User: The target is an anti-sigma factor antagonist from Solirubrobacterales.

Target sequence: MSLPPHEPPPFSLEQRRAQDGSRVVTVRGEIDLATAPEVQQALGARQDGETALVLDLLGTSFLDSSGIRVLVEAHRHGAAQGVPFRVAGSRPVRELLETTGVAAHLELVDAPPA

Starting nanobody, numbered sequentially rather than by an antibody scheme: QVQLVETGGGLVQAGGSLRLSCVASGGSFGIFFMGWFRQAPGKERDFVAGIFIAVDFIYYQDSVKGRFTISRDNAKNTVYLQMNSLKPEDTAVYYCKAVPHDERPNRDLDEVWGRGTLVTVSS

This is the structural model for those sequences.
């Protein structure tokens, strides 16, 4: 039941509908080659009536090239569908997005909606 | 420790083409990202094109999509920017950037810039 001390948090992904109608996908742990497909699938699974899609990465400390692809493709998909895509990024994630030029094309927010 | 050298800039007429090269040397570590940024006089340095090396994922600024192509040499840490259908608004100093692979958080010291190469597009 209890996790051993000193191990990193495992990858997890949860979804919820916020009160404003947004679909919020929350990721903890790391996004890499092993986990990126699950994130991509969750972001692509459109729900009726959602007003926006928010990816919550506040609990994500690492994002590799696979994760970058997921973000860019989710942005493009949202633009094509007319559904806003927003990202709540931890400080390391925001820095990576800035240094690689991706942040200029994303809507970054401080926190997901309640 | 990693050093970047850009070449290939110059003066070209509108509608013309140039090919820029960026060679990374001096490091023994892998590279996560290589890309091109540009700075027009009086403007901030803006992203142009990038490649995420491990997954060969390529990303372009919308204004250059379809006109510019980034590619790399599989045998070297070298990237190219083929610039076609050049416009006067493409006039800028073009800089290469590299972000070495680092699986640990050491963000402040990771990125490397080249010296820049001037591209001038006359009408």
């Amino acid at each position: 039941m209890s996790l051993p001390p000193h191990e990193p948090p495992p990858f997890s992904l949860e979804q919820r509908r916020a009160q404003d109608g947004s679909r919020v996908v929350t990721v903890r742990g790391e996004i890499d080659l092993a986990t990126a497909p699950e994130v991509q699938q969750a972001l692509g699974a459109r729900q009726d009536g959602e007003t926006a899609l928010v990816l919550d990465l506040l609990g994500t400390s690492f994002l590799d090239s696979s994760g970058i692809r997921v973000l860019v493709e989710a942005h493009r998909h949202g633009a094509a569908q007319g559904v806003p895509f927003r990202v709540a990024g931890s400080r390391p994630v925001r820095e990576l997005l800035e240094t690689t030029g991706v942040a200029a094309h994303l809507e970054l927010v401080d926190a997901p909606p309640a | 420790q990693v050093q970047l050298v850009e070449t290939g800039g110059g003066l070209v007429q509108a509608g013309g083409s140039l090919r820029l090269s960026c060679v990374a040397s001096g490091g023994s570590f892998g590279i996560f990202f290589m890309g091109w940024f540009r700075q027009a006089p009086g403007k901030e340095r803006d992203f142009v094109a990038g490649i995420f090396i491990a997954v060969d994922f390529i990303y372009y600024q919308d204004s250059v999509k379809g006109r510019f192509t980034i590619s790399r040499d599989n045998a070297k840490n070298t990237v190219y920017l083929q610039m076609n259908s050049l416009k006067p608004e493409d006039t800028a100093v073009y800089y290469c950037k590299a972000v070495p692979h680092d699986e640990r958080p050491n963000r402040d010291l990771d990125e490397v810039w080249g010296r820049g190469t001037l591209v001038t597009v006359s009408s």

Advisor: All structures and changes in binding described here are computed predictions, unconfirmed by measurement.

User: What does F32W+F57Y+E111H do to the nanobody?

Advisor: Binder Phe32 touches target Asp64, Ser65 and Leu96, Phe57 touches target Arg69 and Val72, and Glu111 hydrogen-bonds to target Thr99. The modelled interaction gets much weaker. No reliable pose emerges, and no single mutation can be blamed.

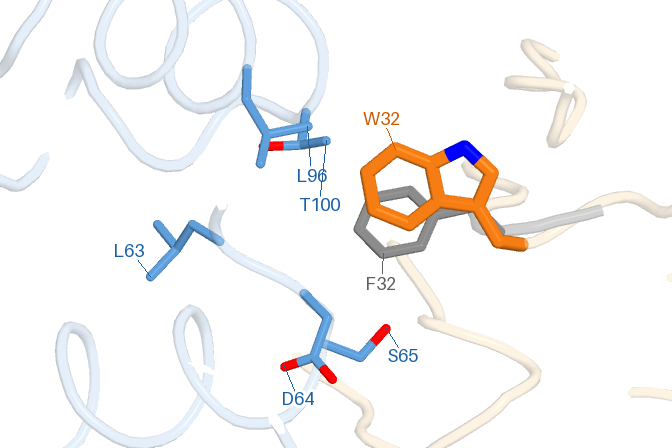
F32W overlaid on the earlier pose near target Asp64, Ser65 and Leu96, with the old side chain gray, the new orange and target residues blue. Only one of the repeated predictions is pictured each time, with dashes for its possible hydrogen bonds; the text goes by what most predictions agree on, which may be fewer bonds.

User: What about F57W+L109Y?

Advisor: Phe57 in CDR2 rests against target Arg69 and Val72, while Leu109 in CDR3 has no stable contact. The pair is predicted to be helpful and becomes the baseline. In a shifted pose, Trp57 meets target Ile68, Val72 and Val102. Tyr109 lies against target Phe62 and Leu96 and hydrogen-bonds to the Leu63 backbone. Both rings plausibly bury more hydrophobic surface, though their contributions cannot be separated.

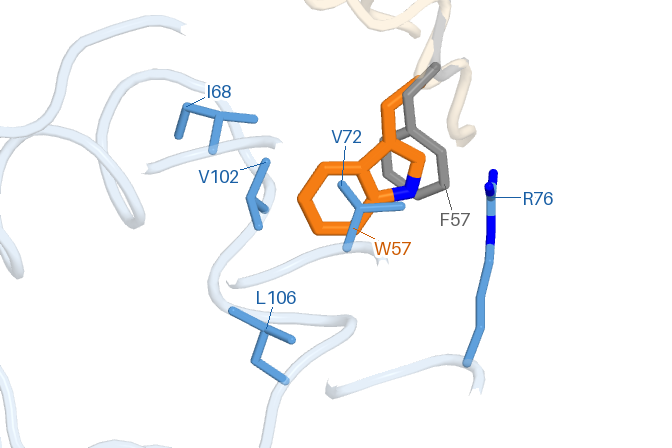
F57W near target Ile68, Val72 and Val102, with the old binder overlaid on the new pose.

User: How does F33M+A54R+H101Y fare?

Advisor: Binder Phe33 touches target Thr100, the Ala54 backbone hydrogen-bonds to target Arg69, and His101 grazes target Asp64 and Ser65. Predicted binding weakens sharply, leaving no dependable pose. An arginine beside target Arg69 might cause repulsion, but this candidate does not isolate it.

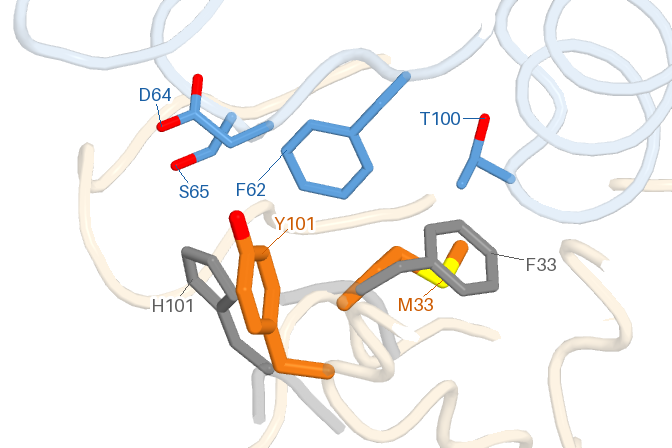
F33M and H101Y with target Asp64, Ser65 and Thr100.

User: And F52D alone?

Advisor: Phe52 in CDR2 sits against target Ile68, Thr100 and Val102. The mutation is predicted to be very harmful. The pose is uncertain, but burying a charge in this largely nonpolar patch is probably costly.

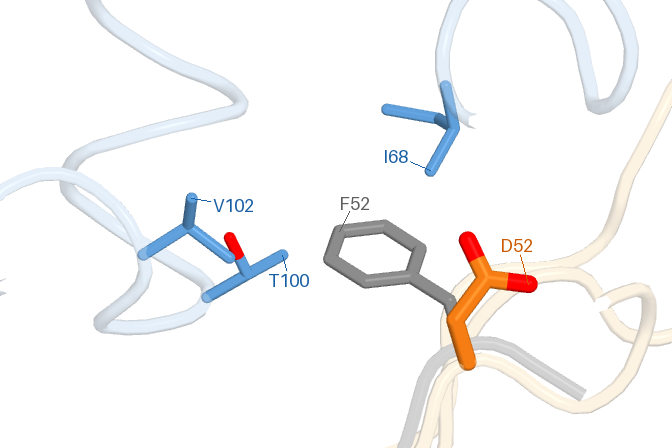
F52D overlaid on the earlier pose beside target Ile68, Thr100 and Val102.

User: What happens with Y59D?

Advisor: Binder Tyr59 covers target Thr100, Gly101, Val102 and His105 and hydrogen-bonds to the Thr100 backbone. The modelled interaction becomes far weaker, with no trustworthy placement. Aspartate likely lacks the reach and surface to replace the ring.

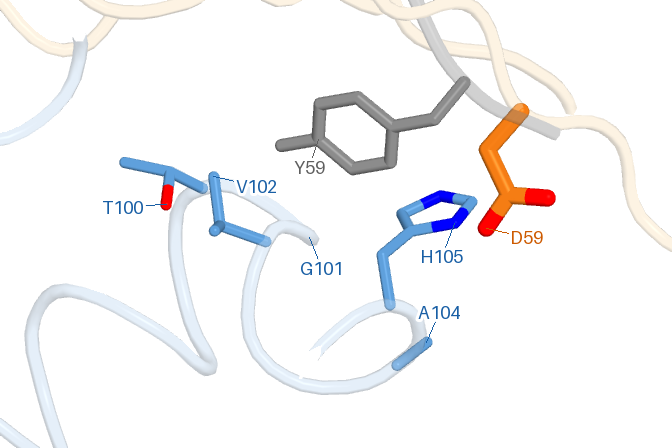
Y59D with target Thr100, Gly101, Val102 and His105.

User: What does A54S+W57L do?

Advisor: The binder's Ala54 backbone bonds to target Arg69, and Trp57 contacts target Ile68, Val72 and Val102. Together the mutations are predicted to be harmful. Ser54 hydrogen-bonds to target Ser65 instead, and Leu57 retains only target Val72, suggesting that leucine covers too little of the patch.

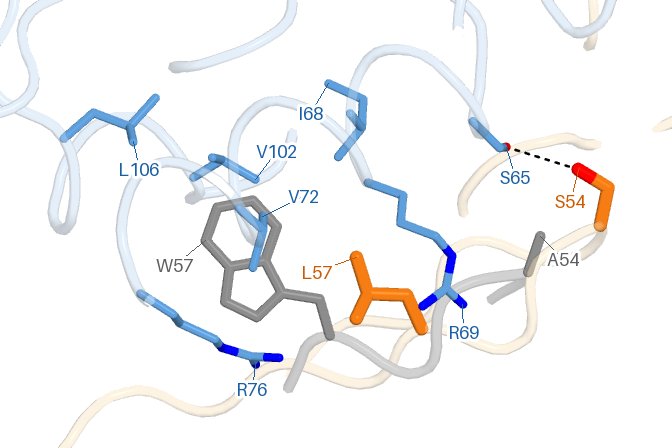
W57L and A54S with target Ser65, Ile68, Arg69 and Val72.

User: How about V55L?

Advisor: Val55 in CDR2 leans on target Arg69. The modelled interaction gets weaker. Leu55 adds target Ser65 and Ser66, but the pose moves: binder Phe52 and Trp57 lose target Val102, and binder Tyr59 loses its hydrogen bond. The extra bulk seems to displace more valuable contacts.

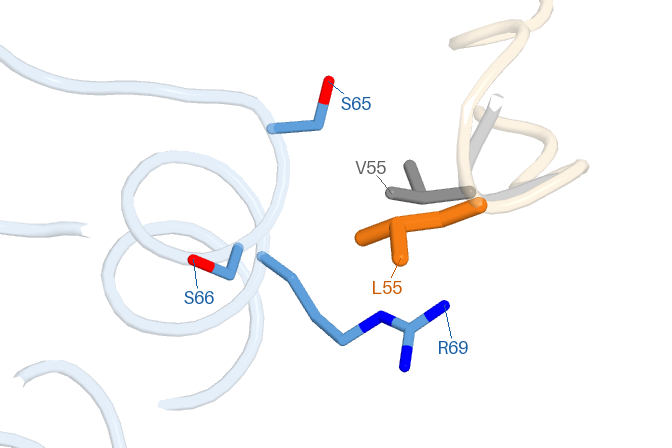
V55L near target Ser65, Ser66 and Arg69, with the old binder overlaid on the new pose.

User: And F33M+D108T+Y109F?

Advisor: Binder Phe33 touches target Thr100, Asp108 has no lasting partner, and Tyr109 engages target Phe62, Leu96 and the Leu63 backbone. Predicted binding weakens. The pose shifts, with Met33 and Phe109 preserving the packing and Thr108 unengaged. Removing the tyrosine hydroxyl removes the bond to target Leu63, which may contribute.

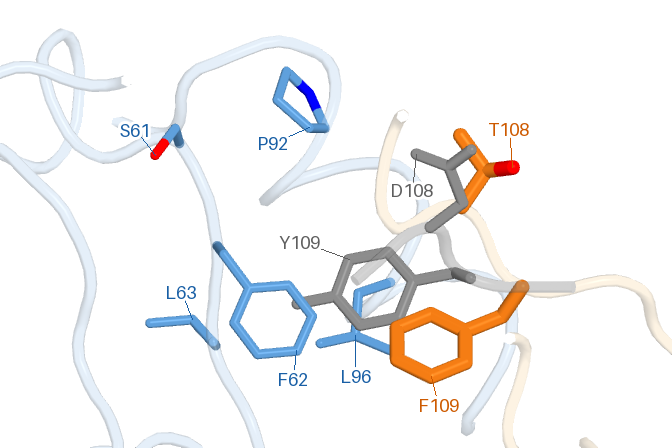
Y109F and D108T with target Phe62, Leu63 and Leu96.

User: What comes of F32L?

Advisor: Phe32 in CDR1 contacts target Asp64, Ser65, Ile68 and Leu96. The modelled interaction gets much stronger, making this candidate the baseline. Leu32 touches only target Leu96, while binder Trp57 gains target Leu71. A smaller hydrophobic residue may relieve crowding and let the binder settle better.

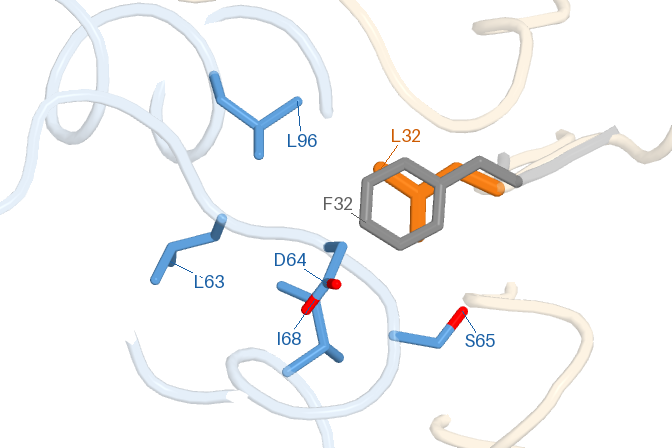
F32L with target Asp64, Ser65, Ile68 and Leu96.

User: What about L32I+F52L+D56N?

Advisor: Binder Leu32 touches target Leu96, Phe52 covers target Ile68, Thr100 and Val102, and Asp56 brushes target Arg76. This combination is predicted to be very harmful. Ile32 moves to target Ser65, Leu52 keeps the same partners, and Asn56 has no steady one. Binder Phe47 loses target Thr100 and Gly101, and Trp57 loses target Ile68. Poorer packing apparently outweighs a new salt bridge from binder Arg107 to target Glu30.

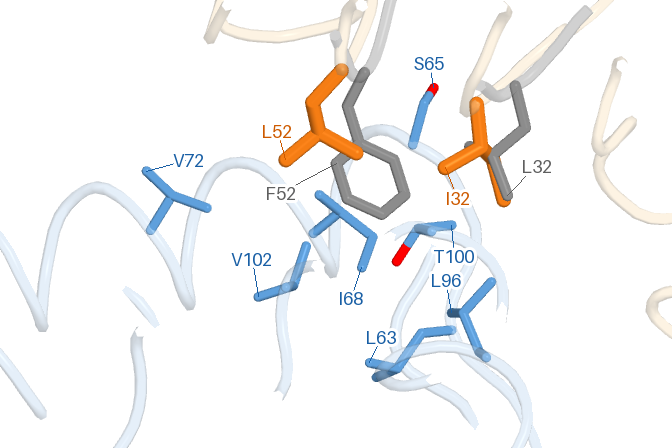
L32I and F52L with target Ser65, Ile68, Leu96 and Val102.

User: How does W57I+P105F turn out?

Advisor: Binder Trp57 now spans target Ile68, Leu71, Val72, Val102 and Leu106, and Pro105 touches target Phe62. The computed interaction weakens. In an altered pose, Ile57 reaches just target Ile68, Arg69 and Val72, while Phe105 meets the target's Leu3, Pro4 and Pro5. Those N-terminal contacts seem not to compensate for the lost coverage.

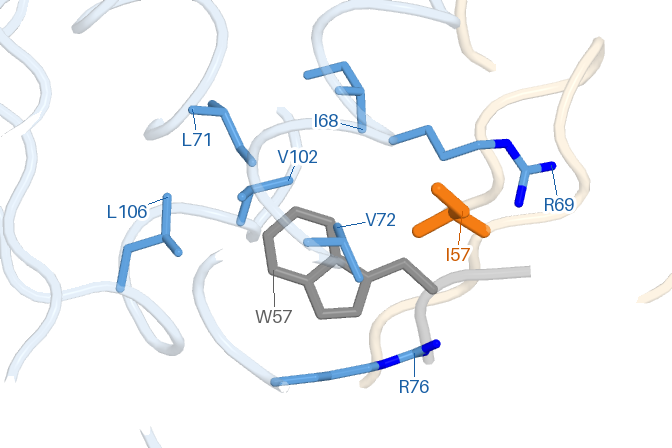
W57I with target Ile68, Leu71, Val72 and Val102.

User: And F33H+P100A+D108E?

Advisor: Binder Phe33 touches target Thr100, Pro100 has no stable contact, and Asp108 sits near the similarly charged target Glu95. The set is predicted to be helpful and becomes the baseline. His33 keeps the packing and adds a hydrogen bond to the target's Thr100 backbone, Ala100 stays unengaged, and Glu108 skims target Phe62. Binder Arg107 gains salt bridges to target Glu30 and Asp32, and His101 meets target Phe62. Better polar pairing and less repulsion could explain the gain, but no mutation earns individual credit.

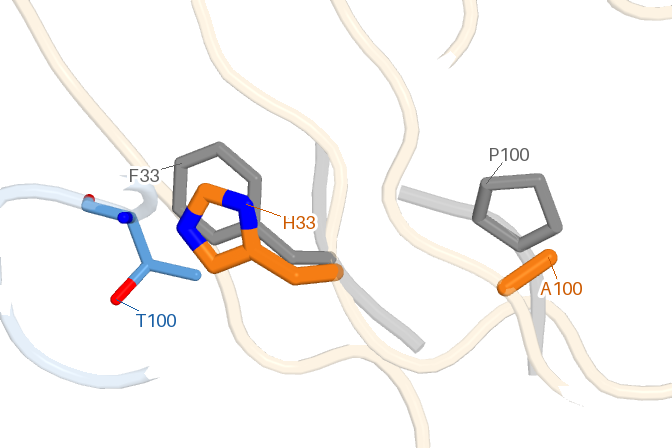
F33H and P100A with target Thr100.

User: What does Y59F do?

Advisor: Binder Tyr59 bonds to the target's Thr100 backbone and lies across Thr100, Gly101, Val102 and His105. The modelled interaction gets weaker. Phe59 loses both the bond and the packing at target Thr100 but keeps the rest, suggesting that the hydroxyl itself matters.

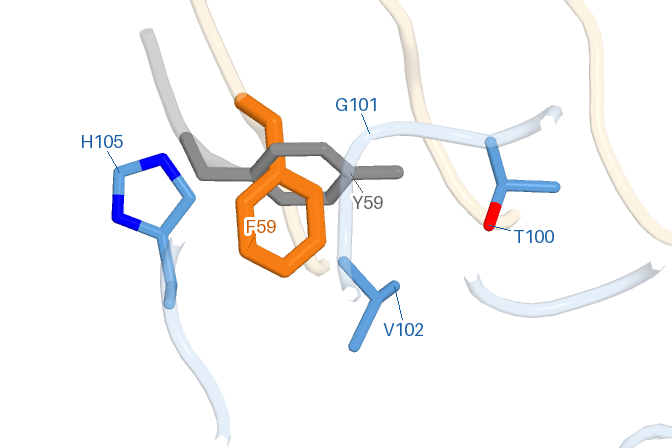
Y59F with target Thr100, Gly101, Val102 and His105.

User: How about L32N+V55M+D56W?

Advisor: In this baseline, Leu32 touches target Ser65 and Leu96, Val55 meets target Arg69, and Asp56 just reaches target Arg76. Predicted binding falls steeply, and no credible pose remains. Polarity at 32 or added bulk in CDR2 could be responsible.

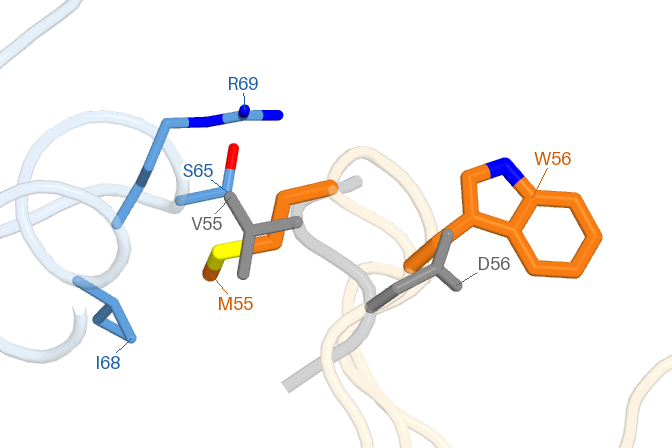
V55M and D56W with target Ser65, Ile68 and Arg69.

User: What happens with F52T?

Advisor: Binder Phe52 still covers target Ile68, Thr100 and Val102. The swap is predicted to be very harmful. Thr52 hydrogen-bonds to the target's Thr100 backbone but gives up the ring's packing, and binder Phe47 and Trp57 also lose contacts. The bond apparently cannot replace hydrophobic filling.

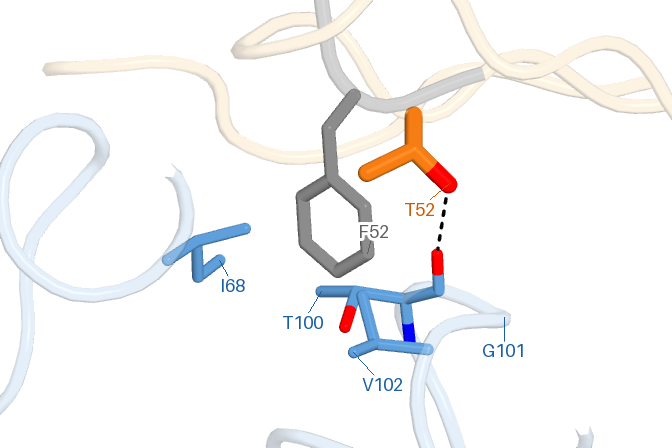
F52T with target Ile68, Thr100 and Val102.

User: And V55F?

Advisor: Binder Val55 touches only target Arg69. The modelled interaction becomes much weaker. Phe55 spreads onto target Ile68 and Val72, while binder Trp57 loses target Ile68 and Leu71, and Leu32 loses target Leu96. The new ring probably competes with the tryptophan for space.

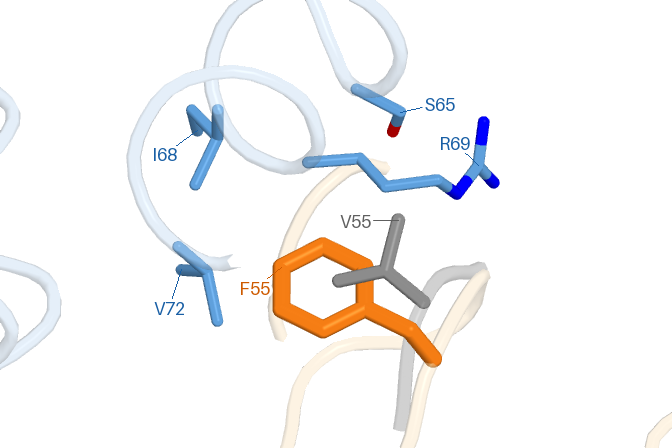
V55F with target Ile68, Arg69 and Val72.

User: What about F52H+V55Y?

Advisor: Binder Phe52 rests on target Ile68, Thr100 and Val102, and Val55 on target Arg69. The pair is predicted to be severely harmful. Without a reliable pose the cause is unclear, though polarity at 52 and bulk at 55 both echo earlier losses.

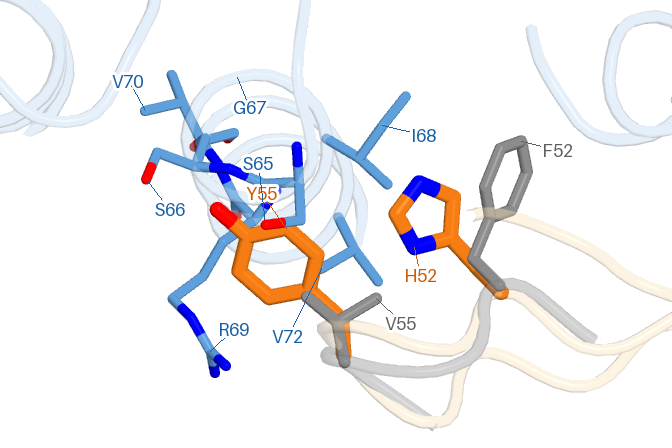
F52H and V55Y overlaid on the earlier pose near target Ser65, Ile68 and Arg69.

User: How does W57M fare?

Advisor: Binder Trp57 stretches over target Ile68, Leu71, Val72, Val102 and Leu106. With methionine, the modelled interaction gets weaker. Met57 touches only target Ile68, Arg69 and Val72, and binder Ala54 and Tyr59 lose their hydrogen bonds. A flexible chain seems a poor substitute for the broad, rigid ring.

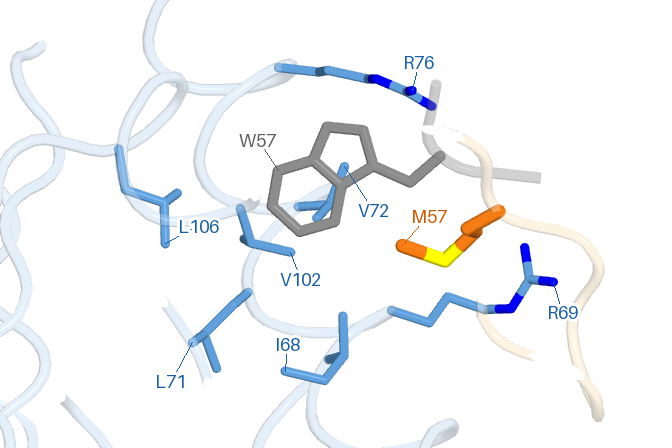
W57M with target Ile68, Leu71, Val72 and Val102.

User: Which design is best overall?

Advisor: It carries F32L+F33H+F57W+P100A+D108E+L109Y, with a confidently modelled interface and much stronger predicted binding than the start.

Its sequence is: QVQLVETGGGLVQAGGSLRLSCVASGGSFGILHMGWFRQAPGKERDFVAGIFIAVDWIYYQDSVKGRFTISRDNAKNTVYLQMNSLKPEDTAVYYCKAVAHDERPNREYDEVWGRGTLVTVSS

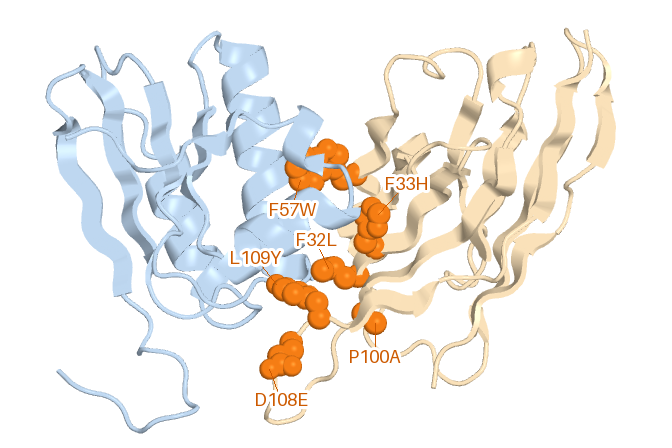
The final complex, with the target pale blue, the binder pale orange and side chains that differ from the start as orange spheres.

User: What does this target want from a binder?

Advisor: The predictions favor an aromatic CDR2 core, with Phe52 and Trp57 covering the hydrophobic patch around target Ile68, Val72 and Val102. They also favor rings that both pack and hydrogen-bond to the target's backbone: Tyr59 at target Thr100 and, on evidence from combined mutations, His33 at that same residue and Tyr109 at target Leu63. At binder position 32, leucine is preferred to phenylalanine.

Around this core, framework Phe47 rests on target Thr100 and Gly101, binder Lys97 and Glu111 hydrogen-bond to target Thr99, and binder Arg107 pairs with target Glu30 and Asp32, though none is tested alone.

The predictions argue against small or polar residues at binder position 52, anything bulkier than valine at 55, smaller side chains at 57 and losing the hydroxyl at 59. New contacts tend not to pay when they dislodge the aromatic core.